Mutations in a minibinder designed against a Nocardia recombinase domain

The target was a resolvase/invertase-type recombinase catalytic domain-containing protein from Nocardia.

Target sequence: MGSEPTALGYLRRDVSGAQRAWDTTQIRNLAKRLGYHLLTTVEYDAATEDPVGQLISMVQAHGLEALITPTLDHLEGNAEPLVNSCDIITARPEHTYARWAIPQYDTGA

Starting binder sequence: SVLAEANRIIETAVGLSEEQKEEAKRDIKEFMRKHPGLSSANYYRAARLIVRAIQRGEDWEEYIQREFFN

Predicted complex (target, then binder):
Amino acid sequence: MGSEPTALGYLRRDVSGAQRAWDTTQIRNLAKRLGYHLLTTVEYDAATEDPVGQLISMVQAHGLEALITPTLDHLEGNAEPLVNSCDIITARPEHTYARWAIPQYDTGA
Amino acid sequence: SVLAEANRIIETAVGLSEEQKEEAKRDIKEFMRKHPGLSSANYYRAARLIVRAIQRGEDWEEYIQREFFN
């Protein structure tokens, strides 16, 4: 049978602000409810260089199936840069942006 | 319940029409009937794979056989 999928939690401390502990708890609880093994929760801040590139590298290095974040604001409102690499799951509102949800060109390949 | 949570996963998927969500809900129910005794996590993974198969226009049983049982 298939193994339990692995996810990465992600937040920006500057976006979470006073809700950081709650956001961390919400990520952990959502991962558990959805049946993911949560590898860790990565916390970046406004000074972090190229956060999307770093997240893509972690997804590829660990074969992660999903990235879980409190709101899309932690990704500057845009799931598209990451959704080609893994599912993106937000908690507020609860949404799943499925990997390949925005199809690439349909060439028949 | 496990089915209720699988249905929620389908309902929260971005990019599915309401008809496609209803299709996915029928498909996960059929998967659970055909494959009793799996963990809840495996049923949730199957629901996500069914969503992906529908978005790709692939037959969900072939897709799951390839991606889940390979």
């Amino acid at each position: 049978m298939g193994s339990e999928p692995t996810a990465l939690g992600y937040l920006r401390r500057d976006v979470s602000g006073a809700q950081r502990a709650w956001d961390t708890t919400q990520i952990r609880n959502l991962a558990k409810r959805l049946g993911y093994h949560l590898l860790t929760t990565v916390e970046y801040d406004a000074a972090t260089e190229d956060p999307v590139g770093q997240l893509i590298s972690m997804v590829q290095a660990h074969g992660l199936e999903a990235l879980i974040t409190p709101t899309l604001d932690h990704l500057e409102g845009n799931a598209e840069p990451l959704v080609n690499s893994c599912d993106i799951i937000t908690a507020r509102p609860e949404h799943t942006y499925a990997r390949w949800a925005i199809p690439q060109y349909d060439t028949g390949a | 319940s496990v089915l209720a949570e699988a249905n929620r996963i389908i309902e929260t998927a971005v990019g599915l029409s309401e008809e496609q969500k209803e299709e996915a809900k029928r498909d996960i129910k059929e998967f659970m009937r055909k494959h009793p005794g799996l963990s809840s996590a495996n049923y949730y993974r199957a629901a996500r794979l069914i969503v992906r198969a529908i978005q790709r226009g692939e037959d969900w049983e072939e897709y799951i056989q390839r991606e889940f049982f390979n």

All complex structures were predicted, and every effect on binding was assessed from those models rather than measured.

The binder mutation R52->M, in helix 3, underperformed the starting design in silico. R52 had formed a salt bridge with D87 on a target strand, and with methionine in its place no binding mode could be modelled reliably. Methionine is long and flexible but uncharged, so the loss probably reflected a need for a positive partner opposite D87. The starting sequence remained the working design.

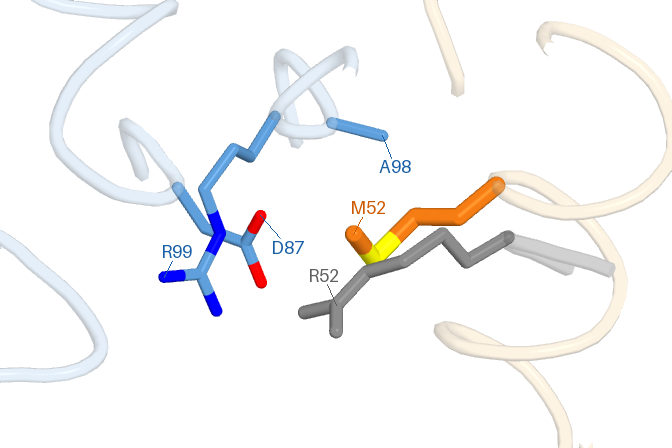
R52->M near target D87, A98 and R99, with the old side chain in gray, the new one in orange and target residues in blue. Throughout, dashed lines are the polar contacts of just the one model drawn; a bond that most other predictions lack is treated as absent in the text.

A variant combining R45->N and R48->E, both in helix 3, had a negative predicted effect. Binder R45 had rested against target P5 and paired with target E65, while R48 had hydrogen-bonded to the backbone of target L34 and both packed against and hydrogen-bonded to target Y36. The variant's placement on the target was uncertain. Asparagine removed one positive charge and glutamate reversed another, but their effects could not be separated here, and neither was kept.

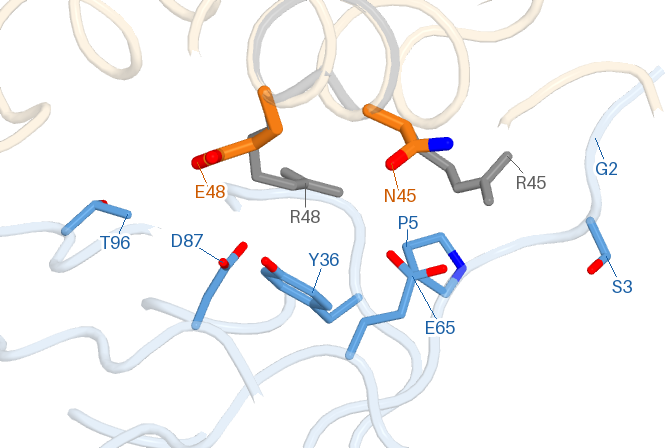
R45->N and R48->E laid onto the earlier design's pose, with target residues including P5, Y36, E65 and D87.

Y44->N was predicted to be damaging and was discarded. The tyrosine, also in binder helix 3, had lain against R33 and L34 on a target helix, and the asparagine variant gave no dependable pose. A small amide presumably could not replace the broad surface that an aromatic ring offers to a leucine and the aliphatic stem of an arginine.

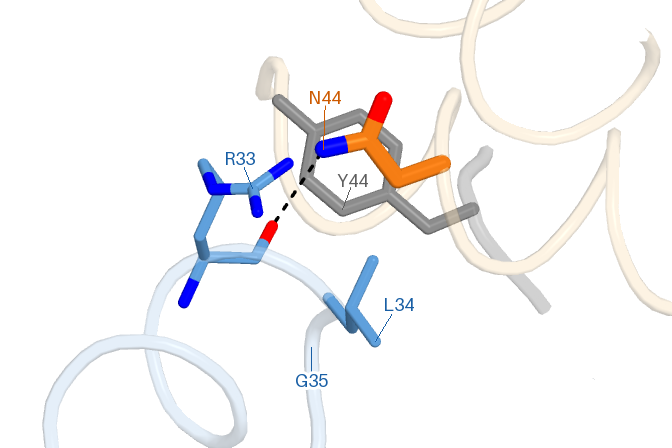
Y44->N beside target R33, L34 and G35.

In binder helix 1, R8->W was predicted to be tolerated, performing about as well as the working design. R8 had sat close to the like charge of target R33, whereas tryptophan formed a hydrogen bond with target E94. Although this exchange looked favorable, it brought no net gain, suggesting that the repulsion had cost little or that the bulky ring carried an offsetting cost. R8 was retained.

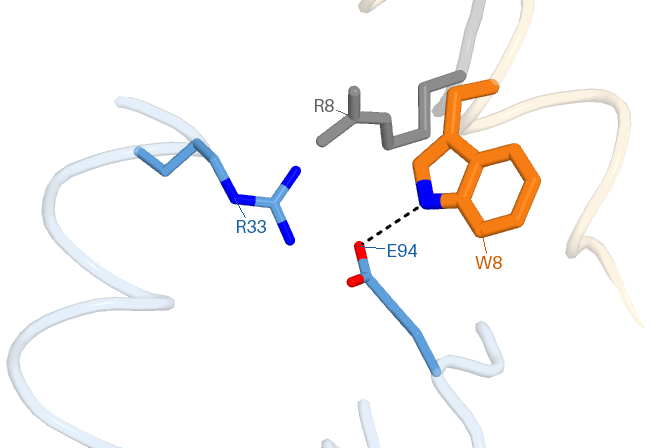
R8->W with target R33 and E94.

Together, V14->T and R48->F underperformed in silico and were not carried forward. V14, in the binder loop after helix 1, had packed along target strand residues H95, T96 and Y97 and made a backbone-to-backbone hydrogen bond with T96. Threonine put a hydroxyl into that contact, while phenylalanine lacked the donors that R48 had offered to target L34 and Y36. The complex could no longer be modelled with confidence, and either mutation might have been responsible.

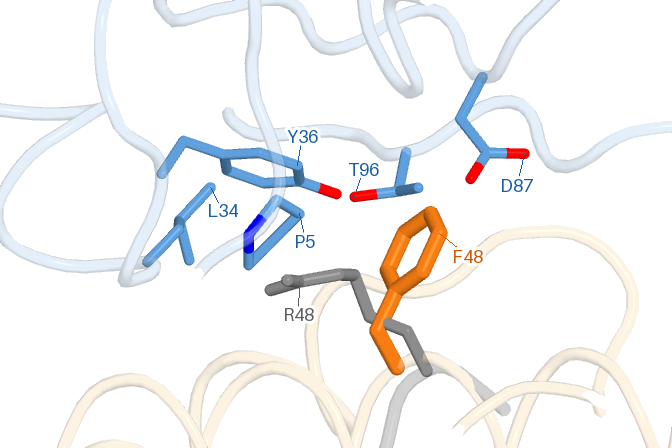
R48->F with target P5, L34, Y36, D87 and T96.

The predicted effect of R45->N alone was also negative, and the working design was unchanged. The arginine's packing against target P5 and salt bridge with target E65 gave way to an uncertain pose, showing that this mutation could unsettle the model without R48->E. Asparagine probably lacked both the reach and the charge needed here.

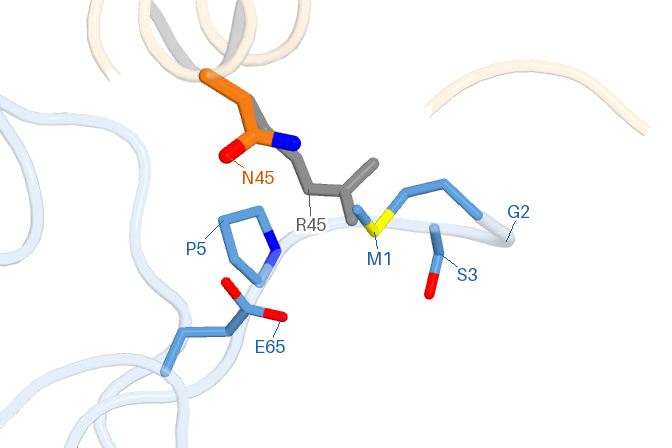
R45->N near target P5, E65 and the N-terminal residues M1, G2 and S3.

L38->M, in the binder loop preceding helix 3, was neutral in silico and was not adopted. Neither leucine nor methionine made a consistent contact with the target, which fitted the lack of response to this conservative hydrophobic exchange.

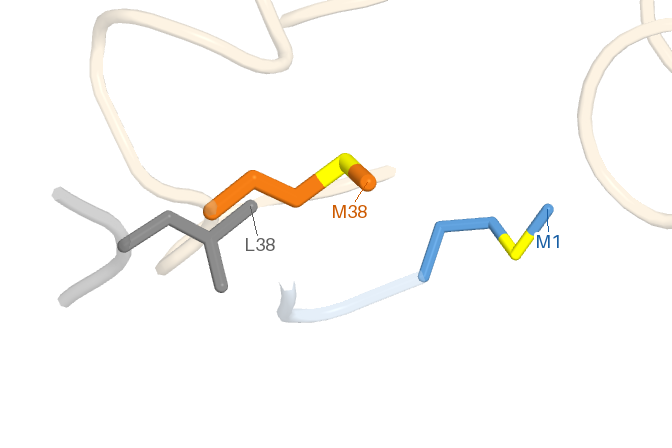
L38->M with target M1.

A41->Q was predicted to be damaging and was dropped. Alanine, in binder helix 3, had sat against target G35, and the glutamine variant found no well-defined position on the target. Because glycine has no side chain, an alanine can approach the backbone very closely there, and the longer glutamine may simply not have fitted.

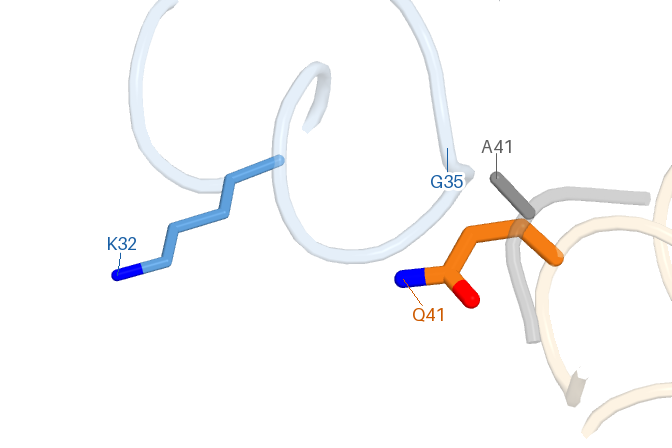
A41->Q with target K32 and G35.

The binder loop mutation V14->S underperformed the working design in silico and was rejected. Valine's contacts along target H95, T96 and Y97 were replaced by an unreliable pose. Serine could in principle make the same backbone hydrogen bond to T96, so the side chain probably mattered, supplying nonpolar packing and perhaps favoring an extended backbone. The earlier result with threonine agreed with this reading, although it was confounded by R48->F.

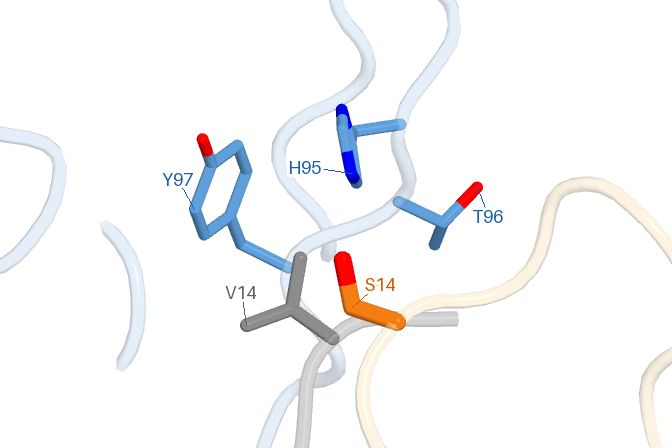
V14->S beside target H95, T96 and Y97.

N42->Q had a positive predicted effect and entered the working design. Asparagine, in binder helix 3, had only grazed target G2 and S3, and glutamine similarly brushed target M1. These marginal contacts did not explain the gain, although glutamine is generally better suited to a helix than asparagine.

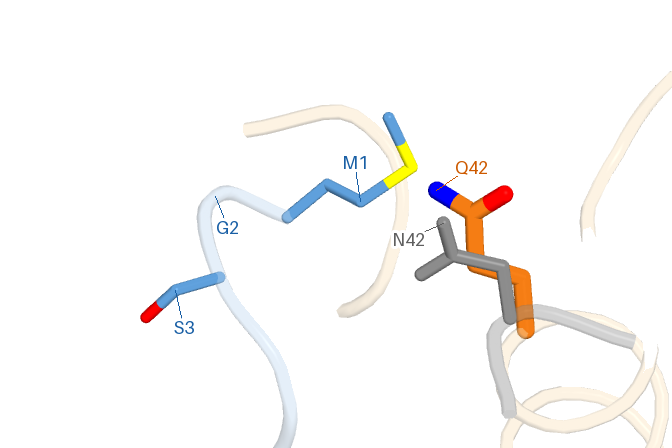
N42->Q near target M1, G2 and S3.

V51->I, further along helix 3, outperformed the new working design by a wide margin in silico and was carried forward. Both side chains made only glancing contact with target A98. The differences appeared elsewhere, as binder T12 gained packing against target H95 and a further hydrogen bond to target T96. The extra methylene may have adjusted the binder's internal packing and seated the end of helix 1 more closely on the target strand.

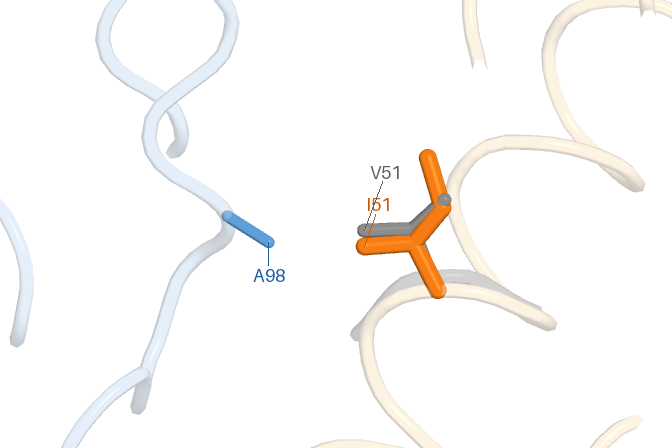
V51->I with target A98.

For T12->H, in helix 1, the predicted effect was negative, and threonine was kept. Histidine preserved the packing on target E94 and the backbone pairing with target T96, and added a hydrogen bond to the E94 backbone. However, it lost the H95 packing and the additional T96 hydrogen bond that had appeared with V51->I. A compact side chain bearing a hydroxyl seemed to fit this strand better than an imidazole ring.

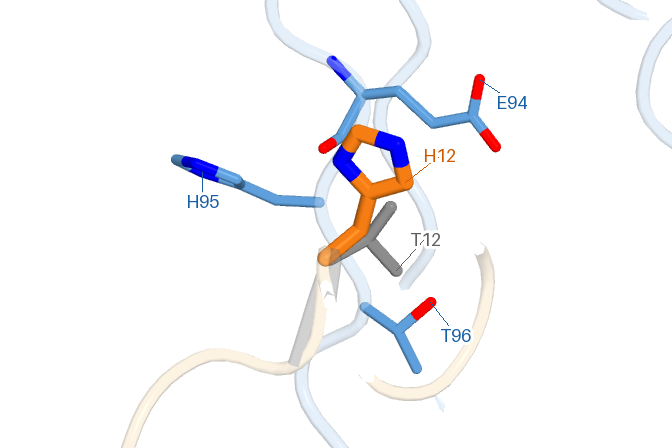
T12->H beside target E94, H95 and T96.

E5->N was predicted to be strongly damaging and was not retained. Glutamate, in binder helix 1, had formed a salt bridge with target R33, whereas the shorter, neutral asparagine had no persistent target contact. Binder T12 also lost its H95 packing and additional T96 hydrogen bond, and binder R45 stopped packing against target E65. These wider losses suggested that the salt bridge helped to position the binder as a whole.

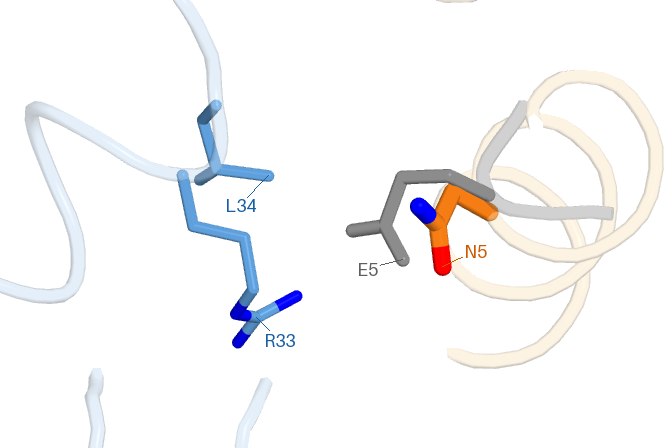
E5->N with target R33 and L34.

L49->Y, in helix 3, was predicted to be advantageous and joined the working design. Leucine had not consistently reached the target, but tyrosine packed against target E65 and hydrogen-bonded to it. A long aromatic side chain ending in a hydroxyl is well suited to engaging a carboxylate across a gap. Binder R52 also came near the like charge of target R99, and any resulting penalty was apparently outweighed.

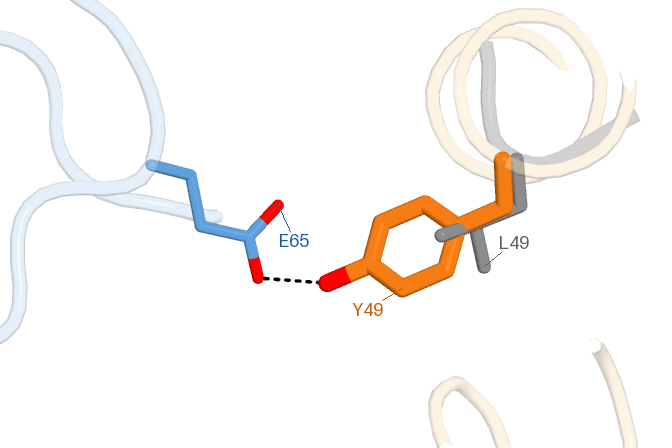
L49->Y with target E65.

The variant carrying R56->Q and F68->M outperformed the working design in silico, and both mutations were kept. R56, in binder helix 3, had packed against target I102. Glutamine lay against target loop residues W100, A101 and I102 and hydrogen-bonded to the backbone of A101 and I102. Neighboring binder Q55 gained hydrogen bonds to the backbone of target A98 and R99, while binder R45 lost its packing on target E65. Position 68, in binder helix 4, had no stable target contact with either residue. An amide can both donate to and accept from an exposed backbone, making Q56 a plausible source of the gain, but neither mutation was tested alone.

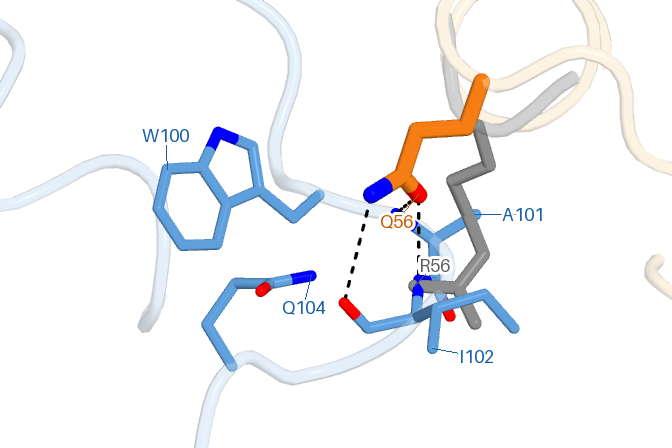
R56->Q with target W100, A101, I102 and Q104.

Y49->T had a strongly negative predicted effect, so tyrosine stayed. Threonine made no lasting target contact, giving up both the packing and the hydrogen bond with target E65. Binder Q55 lost its hydrogen bonds to the target A98 and R99 backbone, and Q56 lost its bond to target A101, which a new salt bridge between binder E67 and target R99 did not offset. Like the original leucine, threonine probably could not reach E65, and the tyrosine may also have helped to align helix 3 with the target loop.

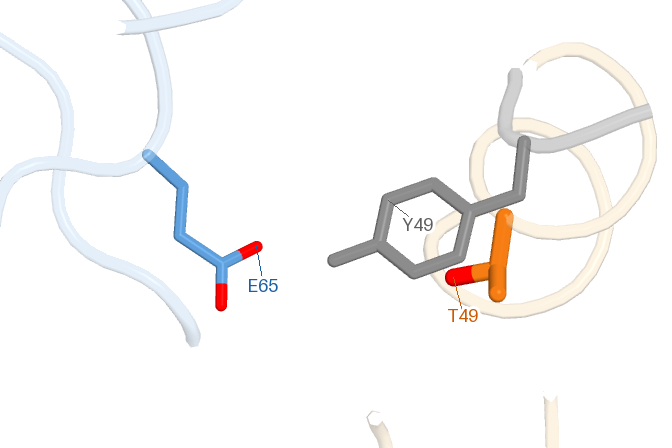
Y49->T with target E65.

R48->Q underperformed severely in silico and was discarded. With the arginine's hydrogen bonds to the target L34 backbone and Y36 removed, along with its packing on Y36, the pose became unreliable. Glutamine can donate hydrogen bonds, so polarity alone seemed insufficient, and the length, charge or flat guanidinium group of arginine was probably needed. The paired variants containing glutamate or phenylalanine here were consistent with that interpretation.

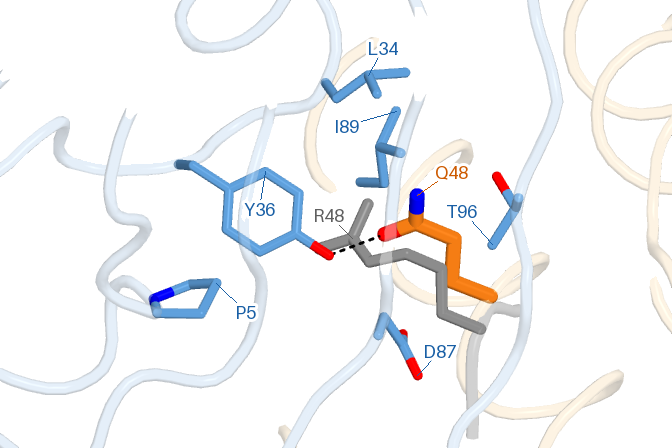
R48->Q with target residues including L34, Y36, D87 and T96.

The best design overall carried N42->Q, L49->Y, V51->I, R56->Q and F68->M. It far outperformed the starting design in silico, and its interface was predicted with confidence.

Final binder sequence: SVLAEANRIIETAVGLSEEQKEEAKRDIKEFMRKHPGLSSAQYYRAARYIIRAIQQGEDWEEYIQREMFN

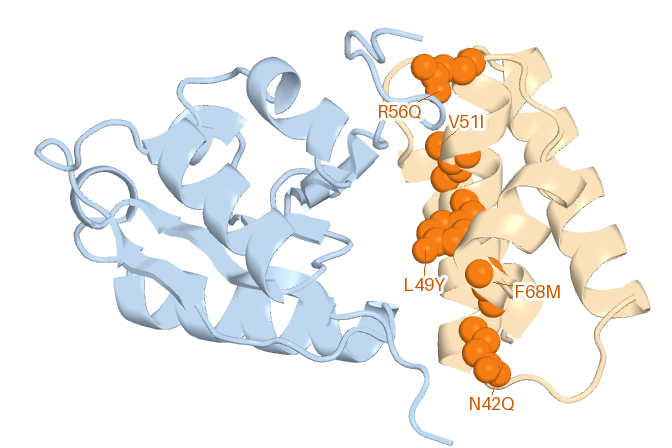
The final complex, with the target in pale blue, the binder in pale orange and side chains that differ from the start as orange spheres.

Taken together, the predictions favored a binder whose helix 3 presented long, positively charged side chains, with R45 facing target E65, R48 facing target L34 and Y36, and R52 facing target D87. The same helix was best served by a small residue at 41 against target G35, an aromatic ring at 44 against target L34, and a tyrosine at 49 reaching target E65. Glutamines at binder positions 55 and 56 suited the backbone of the target loop from A98 to I102, although their contribution was not isolated. Isoleucine at 51 and glutamine at 42 were also preferred, despite little direct contact.

From helix 1 and the following loop, the models favored an acidic residue at 5 opposite target R33, a compact threonine at 12 and a nonpolar valine at 14, the latter two pairing with the target backbone at T96. Binder positions 8 and 38 tolerated the replacements tried, without benefit. The predictions argued against neutralizing binder E5, R45, R48 or R52, enlarging A41 or T12, and placing small polar residues at 14, 44 or 49.